Researcher: The target is a bacterial YdhG-like domain-containing protein: MNLQEQIKEYITSQPEPKRSDMQELHRLIQEVMPACKLWFLDGKNSENKTVSNPNIGYGLHTIKYADGKTREFYQVGISANKTGISVYILGLNDKTYLAKAYGNKIGKASVTGYCIKFKTLKDINRDVLESAIRYGLEHKH

The starting binder is a nanobody: QLQLVESGGGLVQAGGSMRLSCAASRNYPFLSMGWHRQAPGKQRELVAKILLDDPDYADSVKGRFTISRDNTKNTVYLQMNSLKVEDTAVYYCAALDFLSFQEYWGQGTQVTVSS

Co-folded model of the target and the binder:
């Protein structure tokens, strides 16, 4: 199964309203990050057992280890969970910035250092979410 | 080579609070860190996990326990409030490699809640 089919299957497996919300987020993020690398992390270990929720990833972020080695990872990610949807924005230097800049404008969401978490997309302001993602893209380190 | 080291366990009275810490021996980009526990005669169960800074809890601890992490120190914390005798267990730190989903486990720390 190719990457696009894995993402489609993951989204279509979600109950409503998460299915429609994830579909809309997938479209929105690809508009913000056109032609970006896509990721699907299925959350399964080498024994094919689920040990984490799946993630859809977008773009490329380079992680540096203390020994100087590097590893690629996504820059923006989304994941469905029991209570809603999480949007991850990686590479931020200032862990307080998202909450301070967007927390009061985003709507009904929990905003932390790397994560915007909400029950349903209807509860949040999409323009503010887009602004938060664009901030992460422009200020990554 | 990569090690997880727990600290902060011990004896506490019911209703009390305790904070567990777990540090990775190297700066390693874990997707998830968390805590499991195993009570005498029971199977190991998930207590809490945190993906980046997105927490998830077992129903039995929601509202009483708080997981947090400091990515600059590769450290995860478990703040345990309103402790019950049923929380008595060995608590294990766990971490998950973000691409392979390889699991890493600590040696465990005993938490004992007395009535």
């Amino acid at each position: 199964m190719n990457l696009q089919e894995q993402i489609k299957e993951y989204i279509t497996s979600q109950p409503e309203p998460k299915r429609s919300d994830m579909q809309e987020l997938h479209r929105l993020i690809q508009e913000v990050m056109p032609a970006c690398k896509l990721w699907f992390l299925d959350g399964k270990n080498s024994e094919n057992k689920t040990v984490s929720n799946p993630n859809i990833g977008y773009g490329l972020h380079t992680i540096k280890y203390a020994d100087g080695k590097t590893r690629e990872f996504y820059q923006v990610g989304i994941s469905a969970n029991k209570t809603g949807i999480s949007v991850y924005i990686l590479g931020l230097n200032d862990k307080t910035y998202l909450a301070k800049a967007y927390g009061n404008k985003i709507g009904k969401a929990s905003v932390t250092g790397y994560c915007i978490k909400f029950k349903t997309l209807k509860d949040i302001n999409r323009d503010v979410l887009e602004s938060a993602i664009r901030y992460g893209l422009e200020h990554k380190h | 080579q990569l090690q997880l080291v727990e600290s902060g366990g011990g004896l506490v009275q019911a209703g009390g609070s305790m904070r567990l810490s777990c540090a990775a021996s190297r700066n390693y980009p874990f997707l998830s860190m968390g805590w499991h526990r195993q009570a005498p005669g029971k199977q190991r169960e998930l207590v809490a996990k945190i993906l980046l800074d997105d927490p998830d809890y077992a129903d039995s601890v929601k509202g009483r326990f708080t997981i947090s992490r400091d990515n600059t120190k590769n450290t995860v914390y478990l703040q345990m409030n309103s402790l019950k005798v049923e929380d008595t267990a060995v608590y294990y730190c766990a971490a998950l490699d973000f691409l392979s989903f390889q699991e890493y486990w600590g040696q465990g720390t005993q938490v004992t809640v007395s009535s």

Where does it sit?

Modeller: With each chain numbered sequentially, the binder's CDR2 loop meets target strand residues Ser86, Tyr88, Leu90 and Lys117 and the Thr112 to Tyr114 loop. CDR1 touches target Tyr65 and Phe73, while CDR3 reaches from target Arg71 and Phe73 to the stretch between Leu41 and Ser52. All structures and effects on binding here are computed, not measured.

Researcher: Rate methionine in place of Phe98, in CDR3, as positive, negative or null for affinity.

Modeller: Null, the prediction says. Phenylalanine lies against target Arg71 and Phe73, and methionine keeps only Phe73. Elsewhere, binder Asp59 gains a salt bridge to target Lys82, while binder Leu52 leaves target Leu90. These changes may offset one another. The starting design remains the baseline.

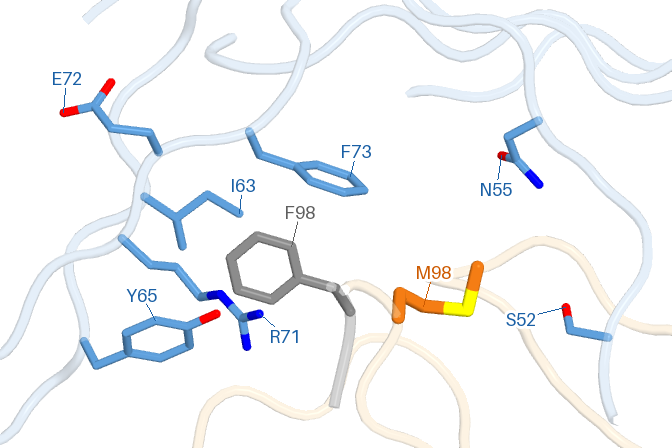
Methionine (orange) in place of Phe98 (gray), with target residues including Arg71 and Phe73 in blue. Here and below, any dashes link polar atoms that lie close in one sampled model; the description keeps to bonds found in a majority of the models.

Researcher: Is aspartate in place of Glu103, in CDR3, a gain-of-affinity substitution?

Modeller: No, it reduces predicted affinity. Glutamate rests against target Val51. Aspartate keeps the charge but is one carbon shorter, so reach may matter, though the variant cannot be placed reliably enough to tell.

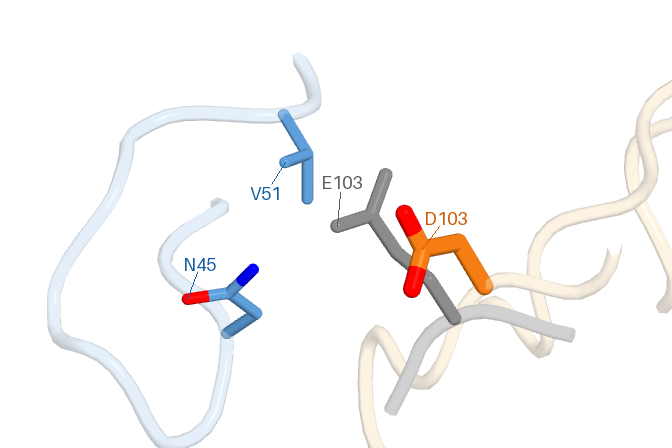
Aspartate in place of Glu103, with target Asn45 and Val51.

Researcher: Which direction does affinity move with valine in place of Leu52, in CDR2?

Modeller: Downward, as modelled. Leucine makes hydrophobic contact with target Tyr88 and Leu90. The variant's position is uncertain, but the shorter valine would plausibly cover less of that patch.

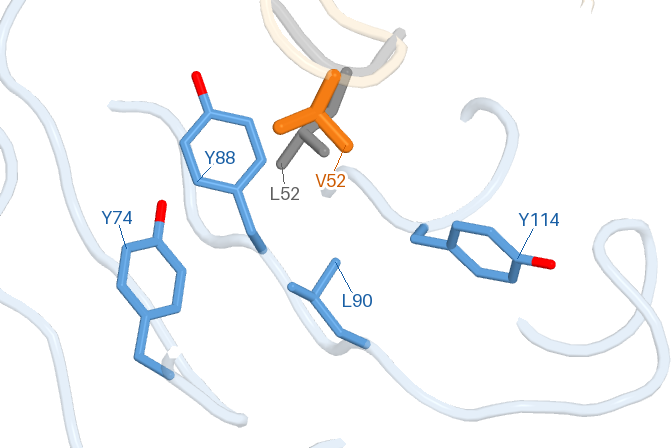
Valine in place of Leu52, with target Tyr88 and Leu90.

Researcher: If the binder carried histidine in place of Asp53, in CDR2, would binding get stronger?

Modeller: No, it is predicted to weaken sharply. Aspartate hydrogen-bonds to target Thr112 and the backbone of Gly113 and Tyr114. A compact carboxylate suits a loop offering hydroxyl and amide groups, and a bulkier, mostly neutral ring probably cannot reproduce that fit. No dependable complex emerges for histidine.

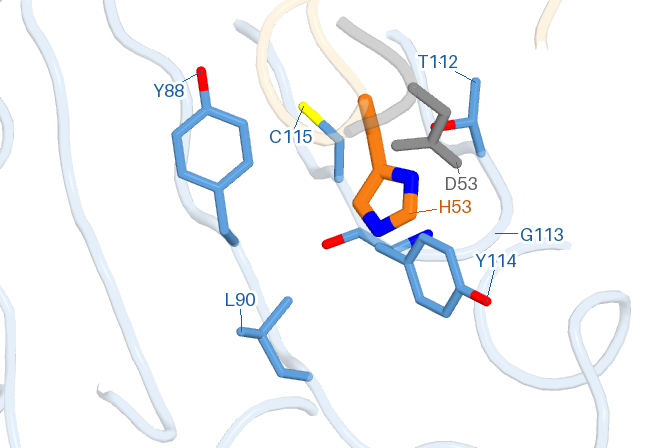
Histidine in place of Asp53, overlaid on the earlier pose, with target Thr112, Gly113 and Tyr114.

Researcher: Is the variant with leucine in place of Phe101, in CDR3, expected to keep, gain or lose binding?

Modeller: It is expected to lose binding. The ring spreads across target Leu41, Gly43, Lys44, Asn45, Val51 and Ser52. Leucine may give up that broad contact without gaining anything in return, although its placement is unresolved.

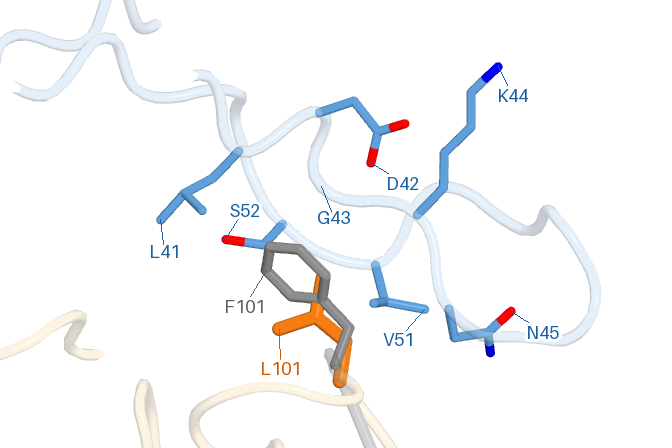
Leucine in place of Phe101, with target Leu41, Asn45 and Val51.

Researcher: How does phenylalanine in place of Leu52 rate for affinity?

Modeller: Positive, by the prediction. It keeps target Tyr88 and Leu90 and also reaches Phe73. Binder Asp53 now nestles against target Thr112, and binder Asp59 forms a salt bridge with target Lys82. A larger, flat side chain seems to fill this aromatic patch better, consistent with valine's loss. This becomes the baseline.

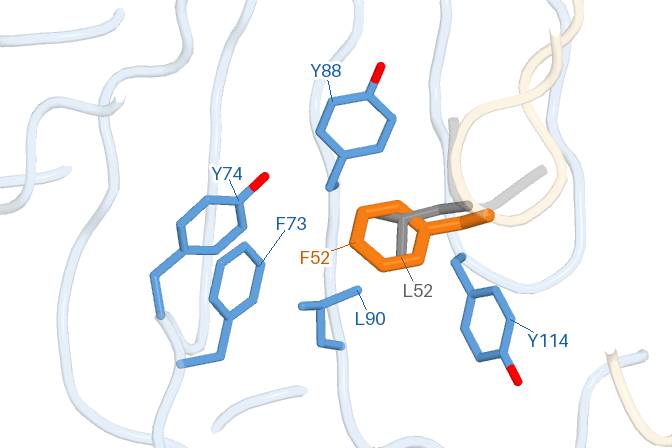
Phenylalanine in place of Leu52, with target Phe73, Tyr88 and Leu90.

Researcher: Does isoleucine in place of Leu51, in CDR2, bring a gain in affinity?

Modeller: No, computed affinity falls. Leucine leans on target Tyr88. Isoleucine is the same size but branches nearer the backbone, so shape may matter against that ring. Without a trustworthy pose, that remains an inference.

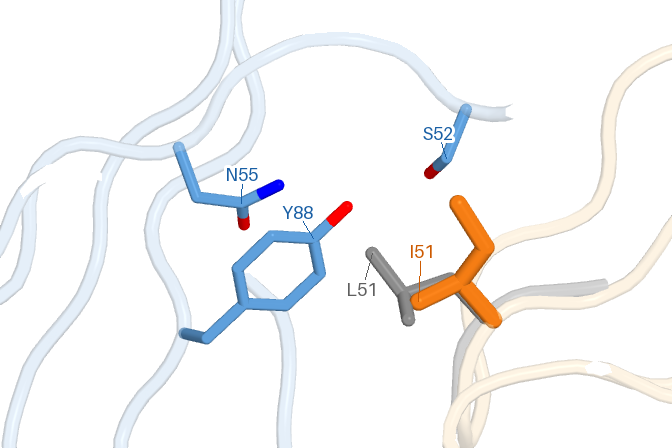
Isoleucine in place of Leu51, overlaid on the earlier pose, with target Ser52, Asn55 and Tyr88.

Researcher: Which way does affinity go with threonine in place of Phe101?

Modeller: It stays about level in the prediction. Of the ring's target partners, threonine keeps only Asn45, but its backbone now hydrogen-bonds to that of target Ser46. Binder Ser32 gains a hydrogen bond to target Ser52, and binder Leu96 meets target Gly43 and Asn45. Meanwhile, binder Phe98 leaves target Phe73, and binder Asp53 sits less snugly against target Thr112. The trade looks even, and the baseline keeps Phe101.

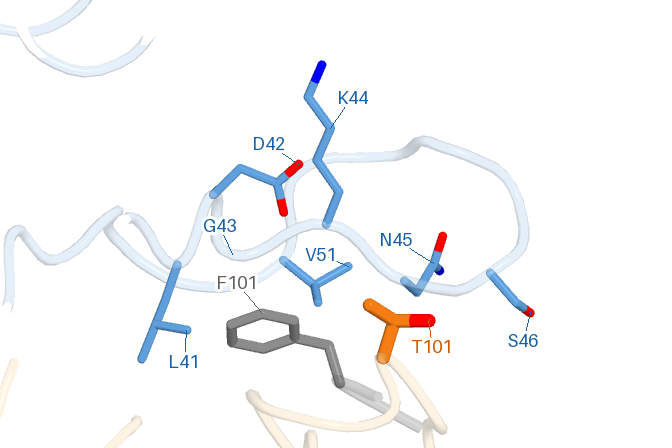
Threonine in place of Phe101, with target Asn45 and Ser46.

Researcher: Would binding get stronger with glycine in place of Phe101?

Modeller: Yes, it is predicted to strengthen. The ring's contacts vanish, and hydrogen bonds again join this backbone to target Ser46 and binder Ser32 to target Ser52. Binder Phe30 and Phe52 gain target Phe73 and Tyr74, respectively, while binder Asp53, Phe98 and Glu103 lose their respective packing against target Thr112, Phe73 and Val51. Glycine's flexibility may allow the backbone pairing with less strain than threonine. It joins the baseline.

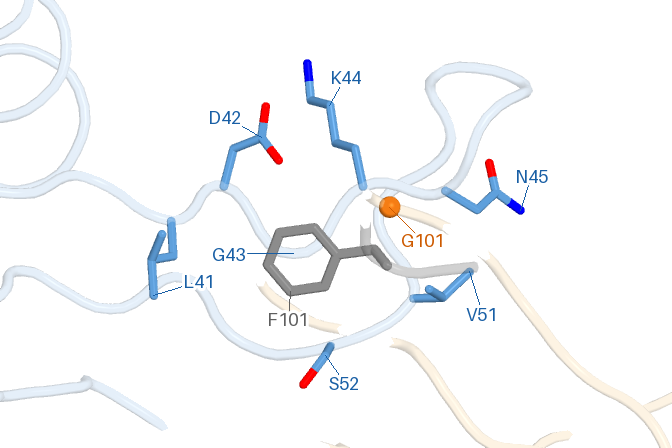
Glycine in place of Phe101, with target Gly43, Lys44, Asn45 and Val51.

Researcher: Is valine in place of Leu51 expected to keep, gain or lose binding?

Modeller: A loss is expected. Both side chains touch target Tyr88, so the contacts do not explain it. Valine does share isoleucine's early branch, which may suit this position poorly.

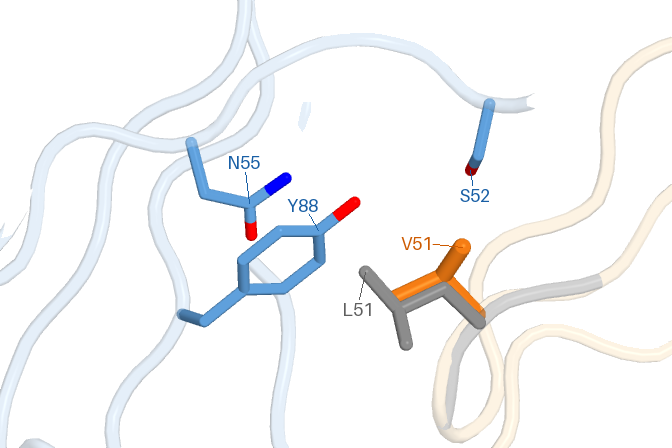
Valine in place of Leu51, with target Ser52, Asn55 and Tyr88.

Researcher: Rate tyrosine in place of Asn27, in CDR1, for affinity.

Modeller: Null, as computed. Asparagine only grazes target Tyr65, whereas tyrosine settles against it. That added aromatic contact apparently brings little net benefit, and the baseline keeps Asn27.

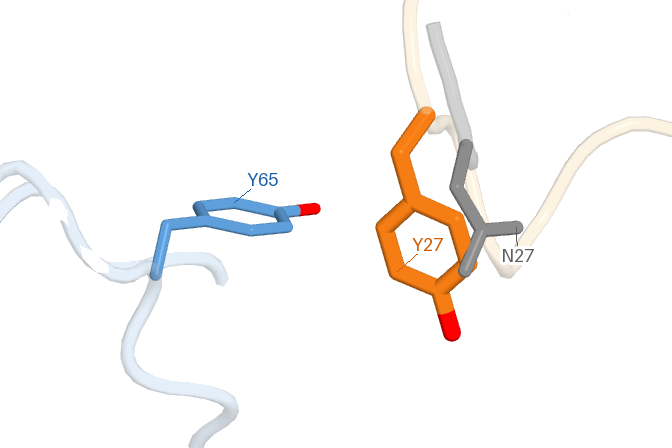
Tyrosine in place of Asn27, with target Tyr65.

Researcher: Is proline in place of Phe52 a gain-of-affinity substitution?

Modeller: No, predicted affinity drops. Phenylalanine engages target Phe73, Tyr74, Tyr88 and Leu90, while proline merely brushes target Ser52 and Tyr88. The binder shifts, its Leu51 moving from target Tyr88 to target Ser52 and its Phe30 from target Ile63 to Tyr88. Losing the ring and constraining the backbone could both contribute.

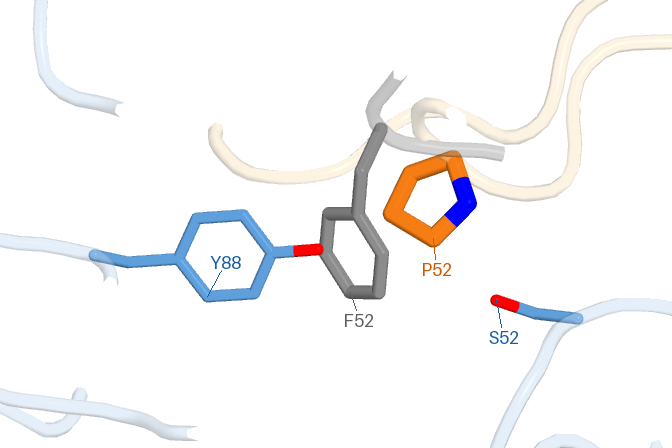
Proline in place of Phe52, with the earlier binder overlaid on the new pose beside target Ser52 and Tyr88.

Researcher: Where does affinity move with lysine in place of Arg26, in CDR1?

Modeller: Essentially nowhere, in the prediction. Arginine forms a salt bridge with target Asp67 but also lies near the positive target Lys69. Lysine makes no lasting contact, so an attraction and a repulsion may disappear together. The baseline keeps Arg26.

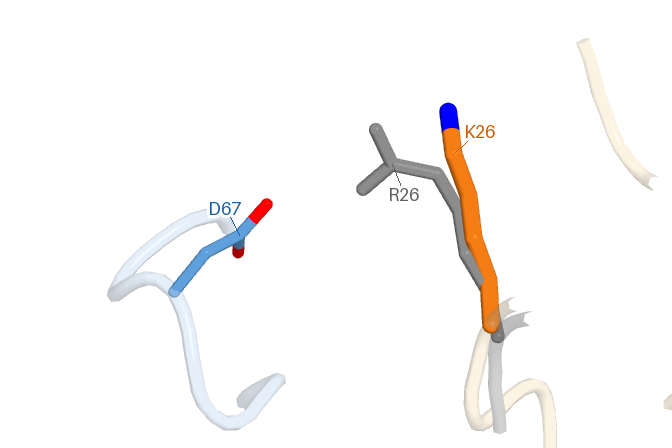
Lysine in place of Arg26, with target Asp67.

Researcher: If the binder carried methionine in place of Asp54, in CDR2, would it bind more strongly?

Modeller: No, modelled binding weakens greatly. Aspartate hydrogen-bonds to target Ser86 and Tyr88, touches Cys115 and forms a salt bridge with Lys117. Methionine offers neither the charge nor the oxygens for that polar network, which probably explains why the variant finds no convincing placement.

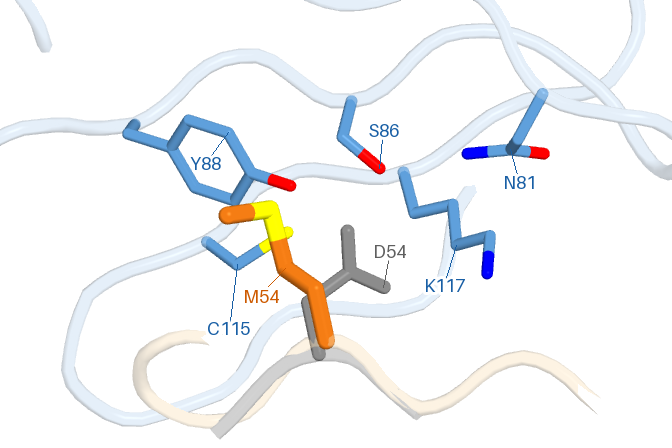
Methionine in place of Asp54, overlaid on the earlier pose, with target Ser86, Tyr88 and Lys117.

Researcher: Should glycine in place of Leu51 keep, gain or lose binding?

Modeller: It is predicted to lose a great deal. Leucine's contact with target Tyr88 goes, with nothing steady replacing it. Binder Phe52 also loses target Tyr74 and Leu90, and binder Asp53 loses its hydrogen bond to the backbone of target Gly113. This round suggests that Leu51 helps hold its neighbours in position.

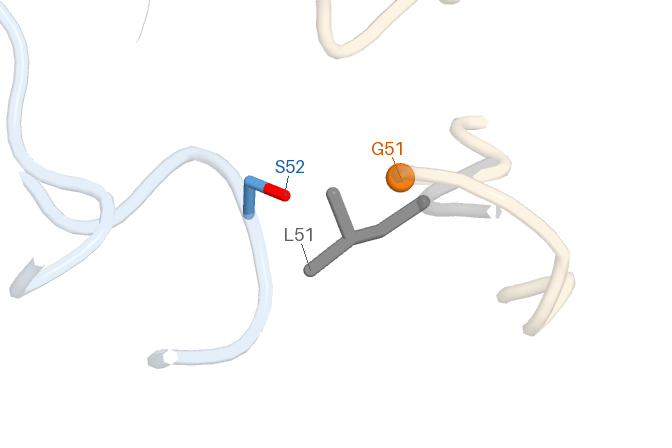
Glycine in place of Leu51, with the earlier binder overlaid on the new pose beside target Ser52.

Researcher: Is phenylalanine in place of Pro29, in CDR1, positive, negative or null for affinity?

Modeller: Positive, as modelled. Proline sits against target Ile63 and Tyr65, whereas phenylalanine reaches target Leu90 and Tyr114. It plausibly extends the hydrophobic cluster around binder Phe52. The substitution enters the baseline.

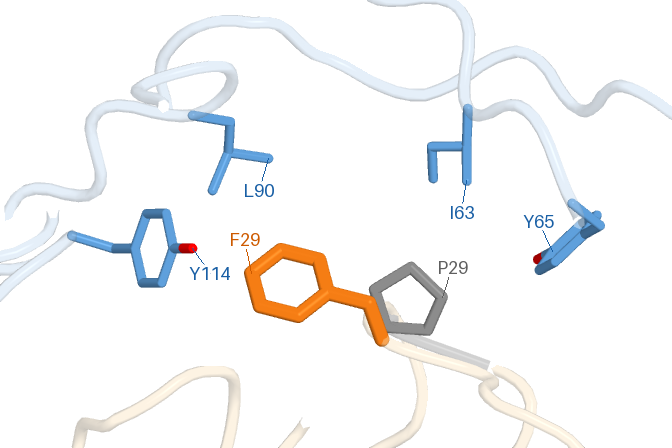
Phenylalanine in place of Pro29, with target Ile63, Tyr65, Leu90 and Tyr114.

Researcher: Does tryptophan in place of Phe52 improve affinity?

Modeller: No, it lowers predicted affinity. Both rings contact target Phe73, Tyr74, Tyr88, Leu90 and Tyr114, and tryptophan even adds a hydrogen bond to Tyr74. The contacts do not account for the loss, though the larger ring might crowd the site.

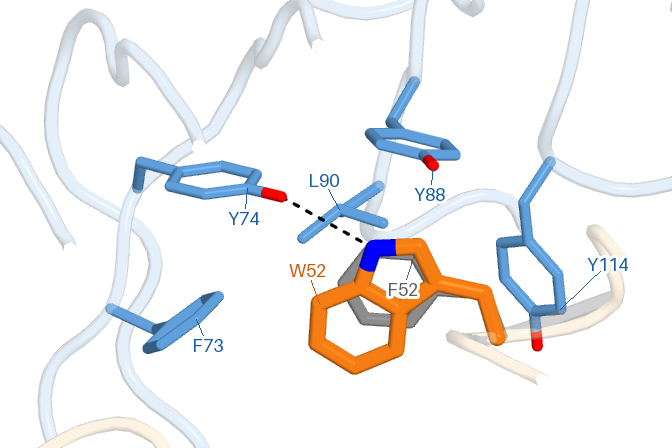
Tryptophan in place of Phe52, with target Phe73, Tyr74, Tyr88, Leu90 and Tyr114.

Researcher: On this baseline, which direction does affinity move with methionine in place of Phe98?

Modeller: Upward, according to the prediction. Both residues touch target Leu41, Gly43 and Ser52, so contacts alone give no reason. In the first round, however, when this substitution was neutral, Phe98 faced target Arg71 and Phe73. A flexible chain may fit the new surroundings better than a rigid ring. Methionine is carried forward.

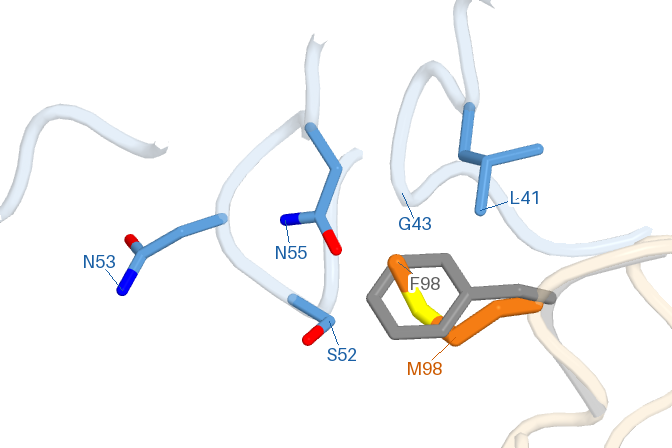
Methionine in place of Phe98, with target Leu41, Gly43 and Ser52.

Researcher: Which design is best overall?

Modeller: The one combining Phe29, Phe52, Met98 and Gly101, predicted to bind far better than the start: QLQLVESGGGLVQAGGSMRLSCAASRNYFFLSMGWHRQAPGKQRELVAKILFDDPDYADSVKGRFTISRDNTKNTVYLQMNSLKVEDTAVYYCAALDMLSGQEYWGQGTQVTVSS

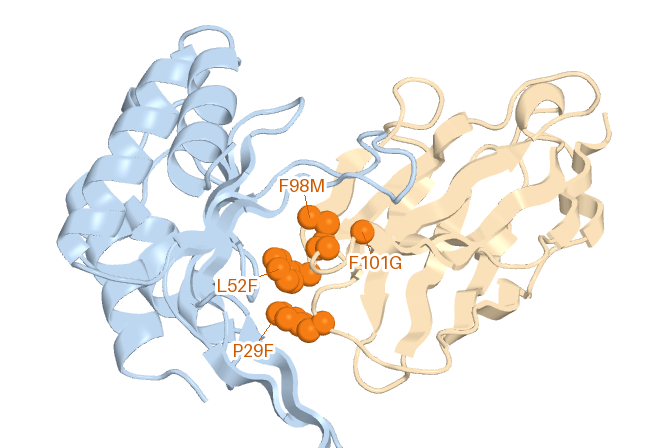
The final complex, with the target pale blue, the binder pale orange and side chains that differ from the start as orange spheres.

Researcher: What does this target want from a binder?

Modeller: The predictions favor a CDR2 that pairs small acidic residues with closely fitted hydrophobic ones. Binder Asp53 serves the target's Thr112 to Tyr114 loop, and binder Asp54 serves target Ser86, Tyr88 and Lys117. Beside them, the preference is for leucine at binder position 51 and phenylalanine at 52, against the aromatic patch around target Tyr88.

Around that core, they favor binder Phe29 against target Leu90 and Tyr114, and binder Gly101 for backbone pairing with target Ser46. A flexible methionine at binder position 98 is favored once the other substitutions are present.

They argue most strongly against giving up either CDR2 aspartate or removing the side chain of binder Leu51. They also disfavor early branching at binder position 51, valine, proline or tryptophan at 52 and, at least in the starting design, leucine at 101 or a shorter acid at 103.